# Fitting a nanobody to a Txe/YoeB toxin

The surface this nanobody covers lies mostly near the N-terminus of its target, a Txe/YoeB family addiction module toxin from Lactobacillus. It takes in a short strand, the helix that follows, and a little of the chain's later stretch. Aromatic and aliphatic side chains sit there among polar and charged ones.

The target sequence: MDLIWTDRAWNEYLTWYSKGESKIVKRINKLIEDIKRHPYTGIGRPEGMQKDSQHRWARRVTHSDRLVYCIEDHRLVIYSCMTHYEGFKNDK

The starting nanobody, 118 residues long: QVQLVESGGGLVQAGGSLRLSCVVSGSIFEYSHLGWYRQAPGKQRELVAAISRKGFIAYVDSVKGRFTISKDNAKKTVYLQMNSLKPEDTADYFCNLNPSYRGYPEVWGQGTQVTVSS

Folding the sequences together gives this model.
């Protein structure tokens, strides 16, 4: 399954590296590999995002951070991997 | 069709230097995230250095201060300058291109082996 990083997701991923958060980076990598095997089940409490027109899903990165993704045309699209939902509550 | 060709790997003594190059065919180079990954036998592939399409650069902690990623848009080439090499840097090194557009999948090179002897 091919992997696509949006600009936001890639910048957040690189920000985890810049902060020296090696455990968080390893967690994200593990989640991505798990999603490729079974997109809607597995580690990180997979959860469909309610009222999301793009049918996005989330997995837990930390207590407050989520890996947000969807599957499109047999490709894994990563939308974000750091939770900064300024006024955005519909992703619960 | 996008292809990535790595070169510059080899055998080097600890403390030495190598410069990896990755030439990208096609016009998507400037609109893509570029990265160098490495994989040692029996280990998962890991990102070593990256440059986002807008120029943000990051490194894994173990190579900070020793490795430098750069790119040349005119030559459609991304580089990894590796200084002060350690045996722990021994791995296959892979170039990666991620165009961040839904119509374009990520692309990998075939890899170039770096072996650092003590």
């Amino acid at each position: 399954m091919d992997l696509i990083w949006t600009d936001r997701a890639w910048n957040e991923y690189l920000t985890w590296y810049s902060k020296g958060e090696s455990k968080i980076v390893k967690r994200i990598n593990k989640l991505i590999e798990d999603i490729k095997r079974h997109p809607y089940t597995g580690i990180g409490r997979p959860e469909g995002m309610q009222k999301d027109s793009q049918h996005r899903w989330a997995r837990r990165v930390t207590h407050s951070d989520r890996l947000v993704y969807c599957i499109e045309d047999h490709r894994l699209v990563i939308y974000s991997c750091m939770t900064h939902y300024e006024g955005f509550k519909n992703d619960k | 069709q996008v292809q990535l060709v790595e070169s510059g790997g080899g055998l080097v003594q600890a403390g030495g230097s190598l410069r990896l190059s990755c030439v990208v065919s096609g016009s998507i180079f400037e609109y893509s995230h570029l990265g160098w990954y490495r994989q040692a036998p029996g280990k998962q592939r890991e990102l070593v250095a990256a440059i986002s399409r807008k120029g943000f650069i990051a490194y894994v902690d173990s190579v900070k201060g020793r490795f430098t990623i750069s790119k040349d848009n005119a030559k459609k080439t991304v580089y990894l300058q590796m200084n002060s090499l350690k045996p722990e840097d021994t791995a296959d090194y892979f170039c990666n291109l991620n165009p961040s557009y839904r119509g374009y999948p990520e692309v990998w090179g075939q890899g170039t082996q770096v072996t650092v002897s003590s």

Residues are numbered sequentially along each chain, without an antibody numbering scheme. All structures and binding changes here come from a computational model's assessment of predicted interfaces, and none is measured. Each variant makes one replacement in the incumbent, the best design so far, and is compared with it.

## N98A

Is N98A a predicted upgrade over the starting design? No, it's a downgrade. The binder's Asn98, in CDR3, rests against the target's Trp5 and hydrogen bonds to its backbone. With alanine, the model cannot place the nanobody reliably. A methyl group is probably too short to keep that hold on the strand.

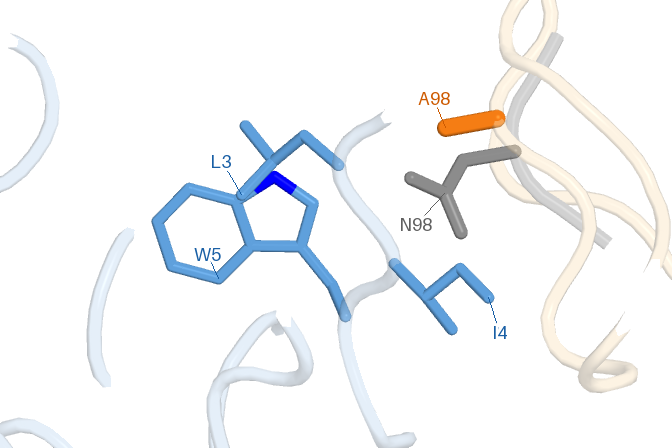
N98A beside the target's Leu3, Ile4 and Trp5, with the old side chain gray, the new one orange and target residues blue. Here and below, any dashes link polar atoms that lie close in one sampled model; the discussion ignores those that don't recur across predictions.

## S52Y

Does S52Y weaken predicted binding? Yes, by a lot. The binder's Ser52, in CDR2, only grazes Trp10, Asn11 and Leu14 on the target helix, and the tyrosine variant has no dependable docking arrangement. Light contact need not mean spare room: serine may be about all that fits here.

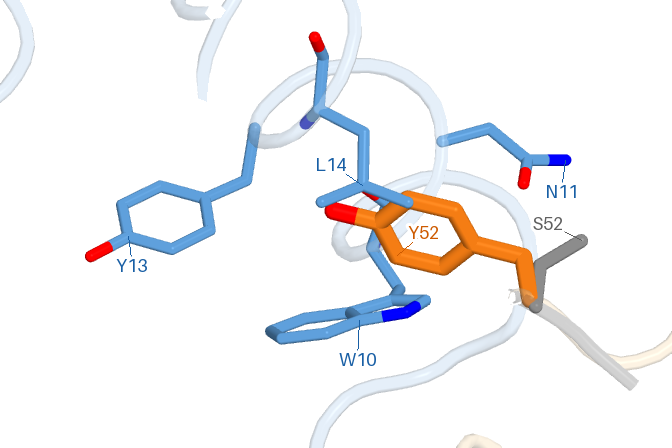
S52Y laid onto the earlier design's pose, with the target's Trp10, Asn11, Tyr13 and Leu14.

## R102I

Is R102I predicted to be beneficial, detrimental or neutral? Neutral, so the incumbent stays. Arg102 in the binder's CDR3 forms a salt bridge with the target's Glu72, a backbone hydrogen bond with Arg75, and both a hydrogen bond and packing with Tyr79. Isoleucine keeps only the packing on Tyr79. Those polar links apparently add little, perhaps because water competes well for them.

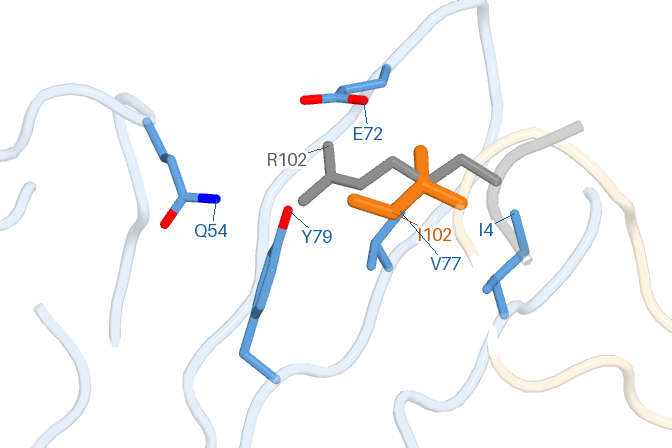
R102I with the target's Ile4, Gln54, Glu72, Val77 and Tyr79.

## S52L

Is the S52L version expected to bind better than the incumbent? No, it's a far poorer binder. Serine's light touch on the target's Trp10, Asn11 and Leu14 gives way to a complex the model cannot settle. Leucine would seem to suit such greasy neighbors, but it fares like tyrosine, which suggests that size is the obstacle.

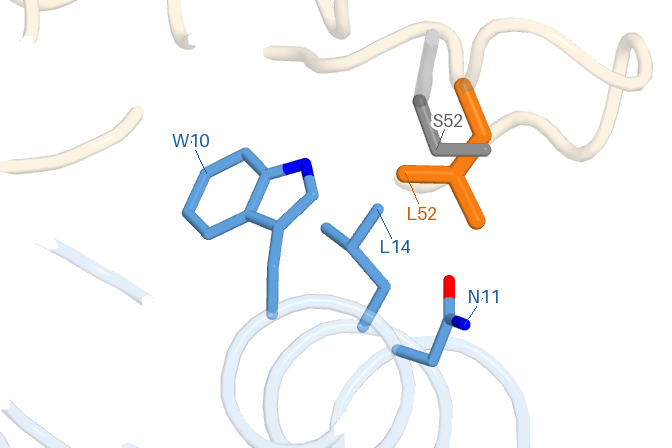
S52L with the target's Trp10, Asn11 and Leu14.

## H33Y

Does H33Y count as a predicted upgrade? No, it's a large downgrade. The binder's His33, in CDR1, hydrogen bonds to the target's Asp7 and lies against both Asp7 and Trp10. With tyrosine, no convincing bound position emerges. Its longer ring and hydroxyl may crowd the start of the helix.

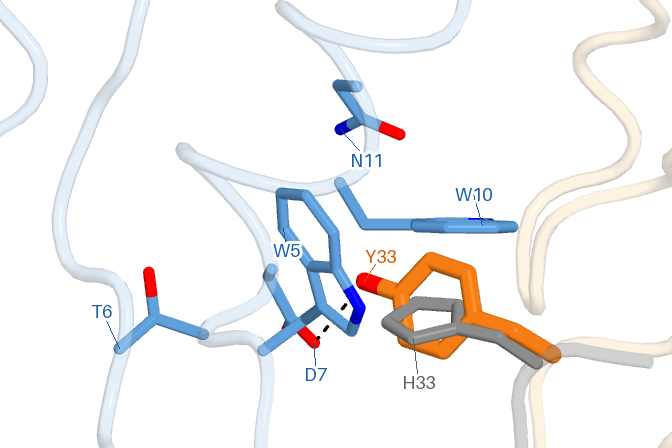
H33Y with the target's Trp5, Thr6, Asp7, Trp10 and Asn11.

## A58K

Does A58K make the nanobody a weaker binder in the model? Yes, much weaker. Ala58, in the binder's CDR2, sits against the target's Leu14, and lysine leaves the docking uncertain. A long, charged side chain is a likely mismatch for this hydrophobic spot, where it would have to give up water without an obvious partner.

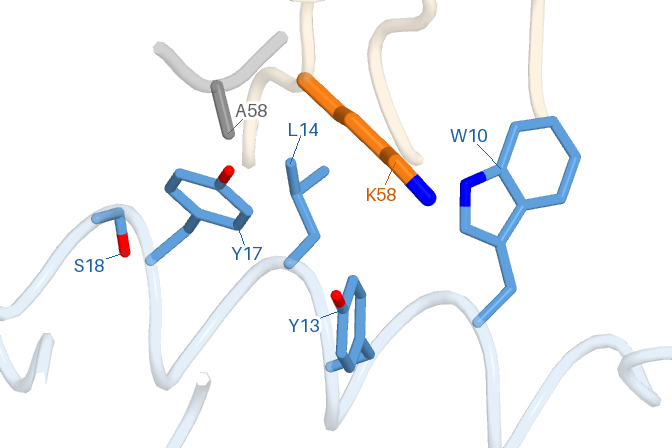
A58K with the target's Trp10, Tyr13, Leu14, Tyr17 and Ser18.

## H33N

Is the computed effect of H33N beneficial, detrimental or neutral? Beneficial, and this variant becomes the incumbent. The binder's new Asn33 still leans on the target's Trp10 but gives up histidine's hydrogen bond and packing with Asp7. Lost contacts do not explain a gain. Taken with the tyrosine result, though, it suggests a tight site where a smaller polar side chain sits more comfortably.

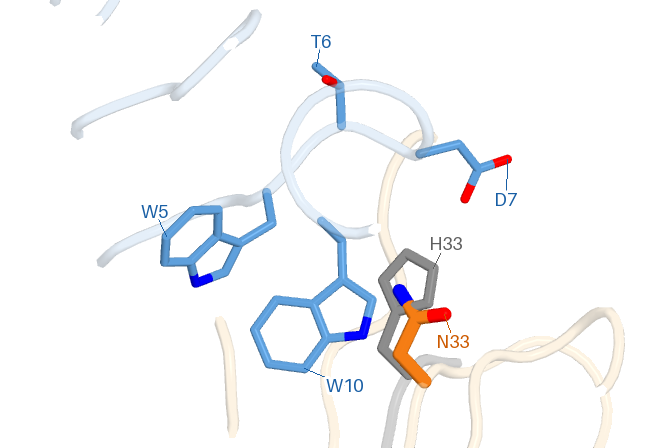
H33N with the target's Trp5, Thr6, Asp7 and Trp10.

## F56V

Is the F56V version a better predicted binder than the incumbent, which now carries Asn33? No, they're on par, and the replacement is not kept. Phe56 in the binder's CDR2 lies against the target's Leu14, whereas valine makes no lasting contact. The ring seems to contribute little, since losing its packing has no evident cost.

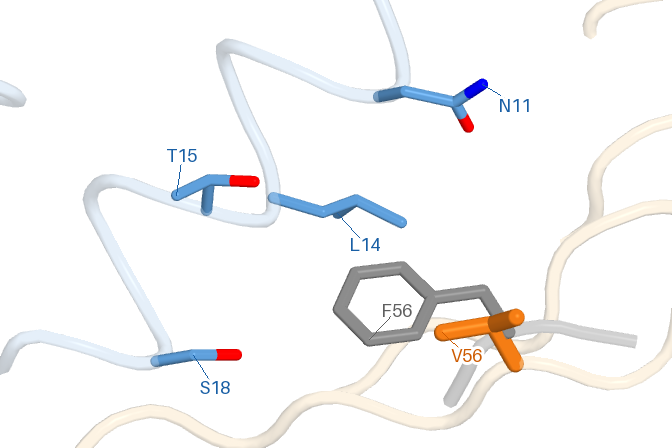
F56V with the target's Asn11, Leu14, Thr15 and Ser18.

## S52L with Asn33

Is S52L a predicted upgrade when made alongside Asn33? No, it's again a large downgrade. The binder's serine still just brushes the target's Trp10, Asn11 and Leu14, and leucine again leaves the model unsure where the nanobody sits. Shrinking the binder's residue 33 apparently frees no useful room at position 52.

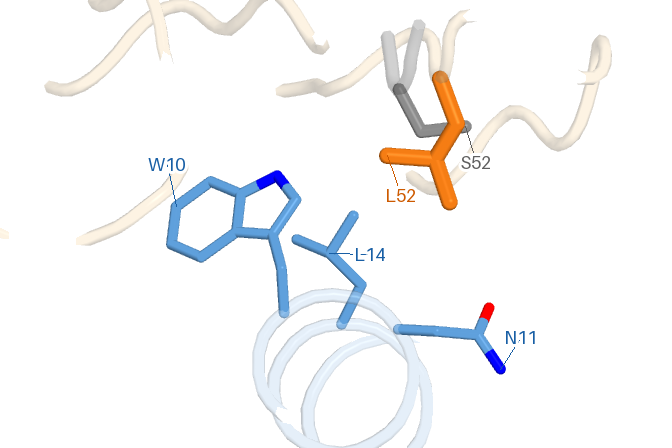
S52L in the Asn33 design, with the target's Trp10, Asn11 and Leu14.

## S100R

Does S100R weaken the modelled binding? Yes, it's weaker. The binder's Ser100, in CDR3, nestles against the target's Thr6 and Asp7 and hydrogen bonds to Asp7. Arginine hardly reaches that aspartate despite its complementary charge, and a salt bridge gained between the binder's Arg102 and the target's Glu72 does not make up the difference. A short hydroxyl side chain seems better matched to so close a partner.

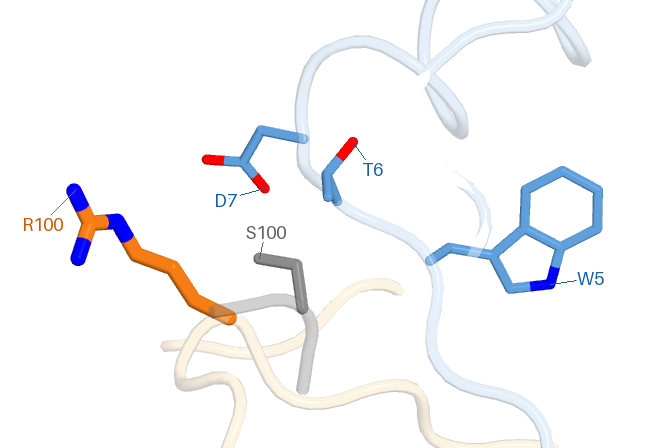
S100R with the target's Trp5, Thr6 and Asp7.

## N98K

Is N98K expected to be beneficial, detrimental or neutral? Neutral, leaving the incumbent in place. In this design the binder's Asn98 rests on the target's Trp5, and lysine extends that contact to Trp10. Meanwhile the binder's Ser100 loses its hydrogen bond to the target's Asp7, and the binder's Glu106 comes off the target's Leu3. Gains and losses may cancel. Unlike alanine, lysine is long enough to cover Trp5, which may be what this position needs.

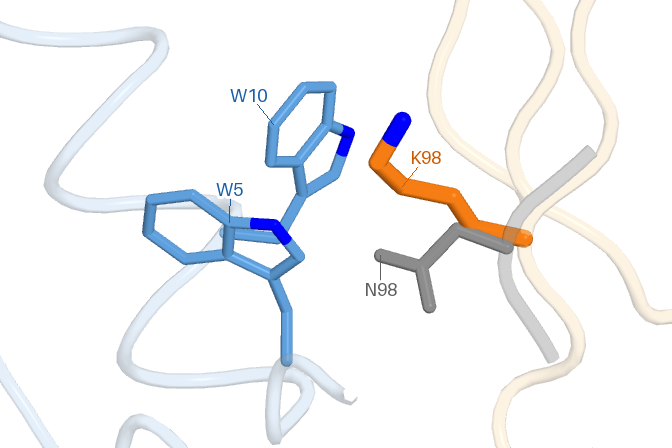
N98K with the target's Trp5 and Trp10.

## F56R

Does the F56R version bind better than the incumbent in the model? Yes, it's the better binder, and it takes over. Where the binder's phenylalanine only met the target's Leu14, arginine lies along Leu14 and Thr15 and hydrogen bonds to Asn11, Thr15 and Ser18, as well as to the backbone of Asn11.

This side of the target helix has polar groups around a leucine. Arginine plausibly serves both, with an aliphatic stem for packing and a guanidinium tip for hydrogen bonds that neither phenylalanine nor valine can offer.

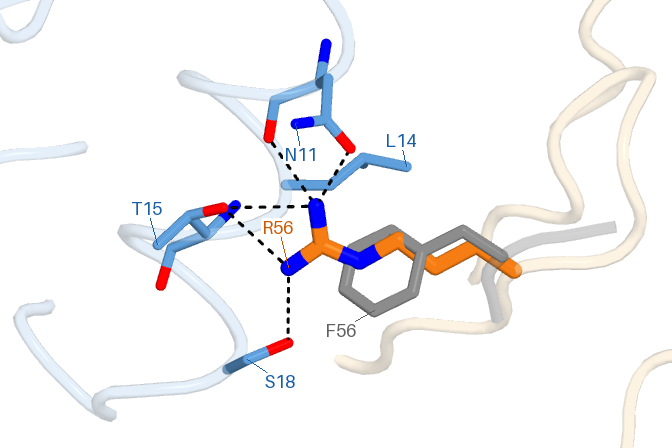
F56R with the target's Asn11, Leu14, Thr15 and Ser18.

## S100Q

Is S100Q a predicted upgrade over the incumbent, now H33N/F56R? No, it's a large downgrade. The binder's serine hydrogen bonds to the target's Asp7. Glutamine instead bonds to the backbone of Trp5 and Asp7 and presses against Thr6 and Asp7, while the binder's Leu47 gains a backbone hydrogen bond with the target's Tyr17. These contacts look favorable and do not account for the drop. As with arginine, a longer side chain may keep CDR3 from seating well.

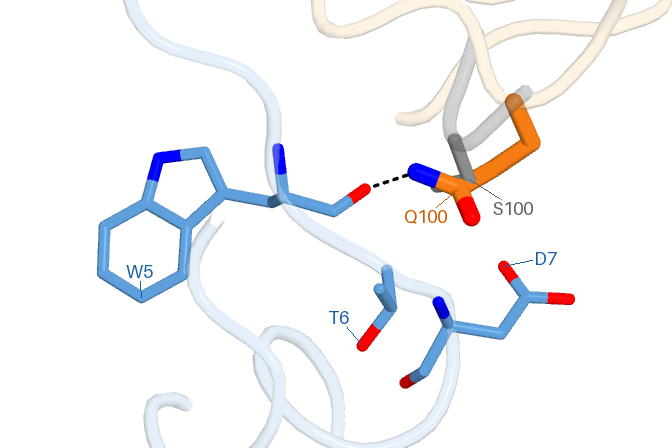
S100Q with the target's Trp5, Thr6 and Asp7.

## E106I

Is E106I expected to make this a weaker binder? Yes, weaker. Glu106, in the binder's CDR3, pairs backbone to backbone with the target's Leu3 and packs against it. Isoleucine does both too, so the contacts leave the result unexplained. A hydrophobic neighbor alone is no guarantee that a more hydrophobic replacement will help.

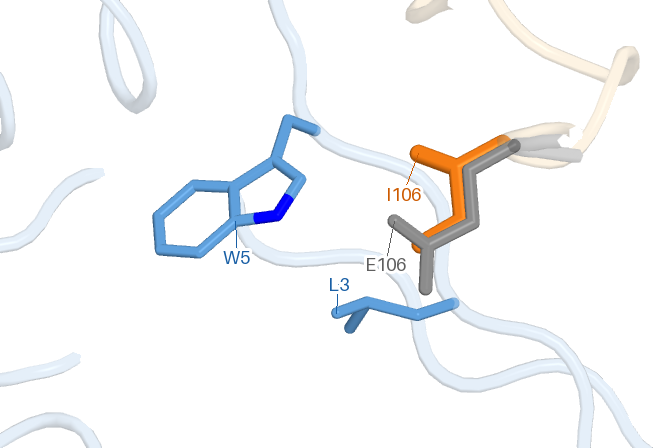
E106I with the target's Leu3 and Trp5.

## A58V

Does A58V come out beneficial, detrimental or neutral in the prediction? Neutral, so the binder keeps Ala58. Valine spreads alanine's contact with the target's Leu14 to Tyr17 and Ser18. The binder's framework Leu47 gains a backbone hydrogen bond with Tyr17 but slips off the target's Trp10 and Tyr13, and the binder's Arg56 stops packing against the target's Thr15. This looks like an even trade: the site accepts a small hydrophobic side chain far better than lysine, without rewarding the extra bulk.

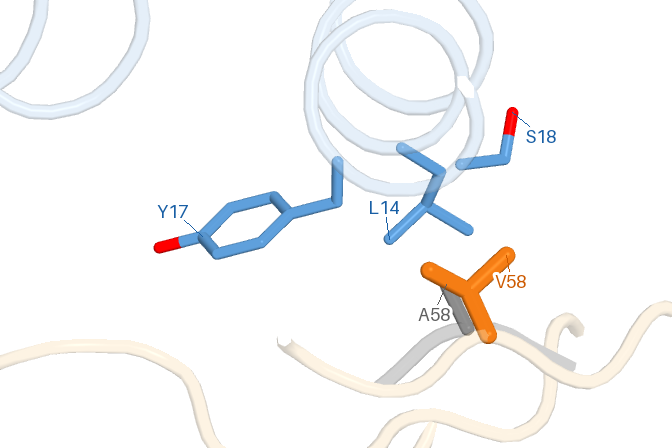
A58V with the target's Leu14, Tyr17 and Ser18.

## R53L

Is the R53L version predicted to outdo the incumbent? No, it's a poorer binder. Arg53 in the binder's CDR2 forms a salt bridge with the target's Asp7, and leucine finds no stable contact in its place. The binder's Leu47 also loses the target's Tyr13, and its Arg56 loses a hydrogen bond to the target's Asn11. Unlike the salt bridge at binder position 102, this one appears to matter, perhaps by steadying the nanobody along the helix.

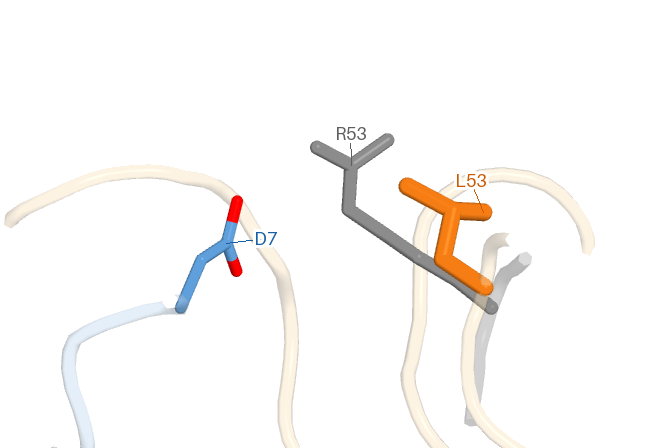
R53L with the target's Asp7.

## Y104L

Is Y104L an upgrade for predicted binding? Yes, and it becomes the incumbent. Tyr104 in the binder's CDR3 only skims the target's Ile4 and Arg75, and leucine skims Ile4 alone. Next door, the binder's Pro105 gains packing on Ile4, while its Gly103 loses a backbone hydrogen bond to Arg75. Leucine's own contacts do not explain the gain, which may come from the loop settling differently against the strand.

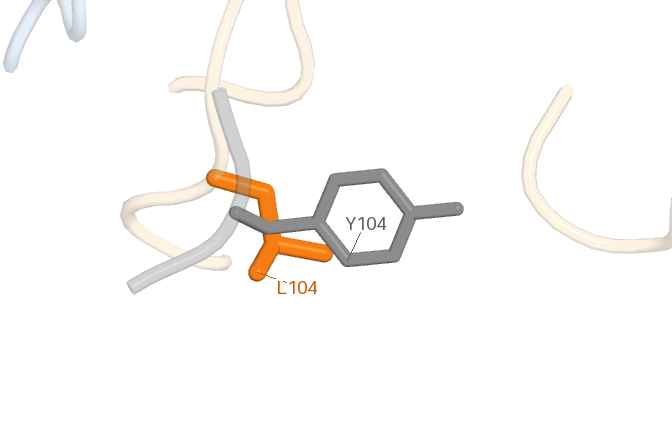
Y104L, with no target residue close enough to be drawn.

## P99L

Does P99L weaken predicted binding relative to the H33N/F56R/Y104L incumbent? Yes, it's weaker, and proline stays. Neither side chain at this CDR3 position keeps in touch with the target. Yet the binder's Leu47 loses its packing on the target's Trp10, and its Arg56 loses the hydrogen bond to the target's Ser18. Proline restricts the backbone, so replacing it may loosen the loop and shift the whole nanobody.

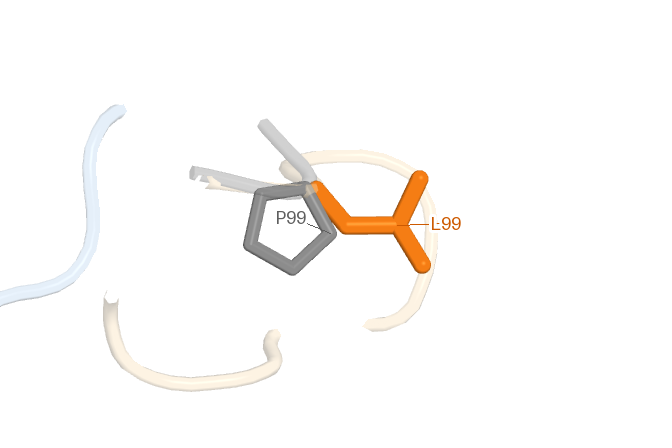
P99L, with no target residue near enough to appear.

## The resulting design

The best design overall is H33N/F56R/Y104L. It is predicted to bind far better than the starting nanobody, and its modelled interface is of moderate confidence.

Its sequence: QVQLVESGGGLVQAGGSLRLSCVVSGSIFEYSNLGWYRQAPGKQRELVAAISRKGRIAYVDSVKGRFTISKDNAKKTVYLQMNSLKPEDTADYFCNLNPSYRGLPEVWGQGTQVTVSS

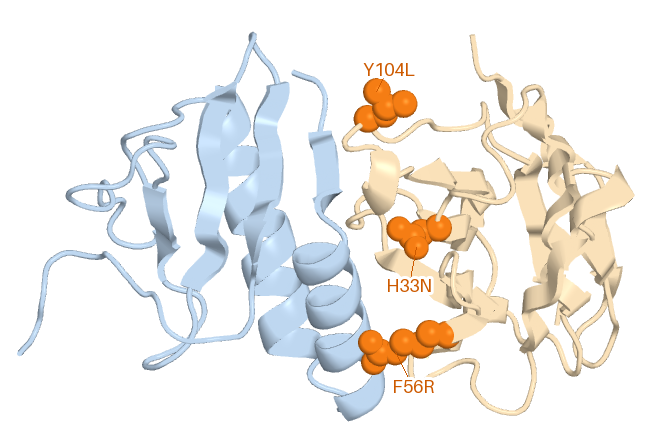
The whole final complex, with the target pale blue, the binder pale orange and the side chains that differ from the start as orange spheres.

## What this target wants

Along the target helix, the predictions favor close hydrophobic packing with polar contacts beside it. The binder's Leu47 covers the target's Trp10, Tyr13 and Tyr17, its Val60 also meets Tyr17, and its Ala50 and Ala58 sit on the target's Leu14. Binder position 56 does best with arginine, which packs on the helix and hydrogen bonds along it from Asn11 to Ser18. Position 33 prefers compact asparagine against the target's Trp10.

At the target's Asp7, the predictions favor a salt bridge from the binder's Arg53 and a hydrogen bond from its short Ser100. Along the target strand, they favor enough side chain at binder position 98 to cover Trp5, with Pro105 against Ile4 and Glu106 paired with Leu3. Leucine at binder position 104 and proline at 99 seem to help indirectly, while Arg102 can give way to isoleucine with little change.

The predictions mainly disfavor added bulk where the fit appears close: tyrosine at binder position 33, tyrosine or leucine at 52, lysine at 58, and arginine or glutamine at 100. They also weigh against alanine at 98, leucine at 53 or 99, and isoleucine at 106.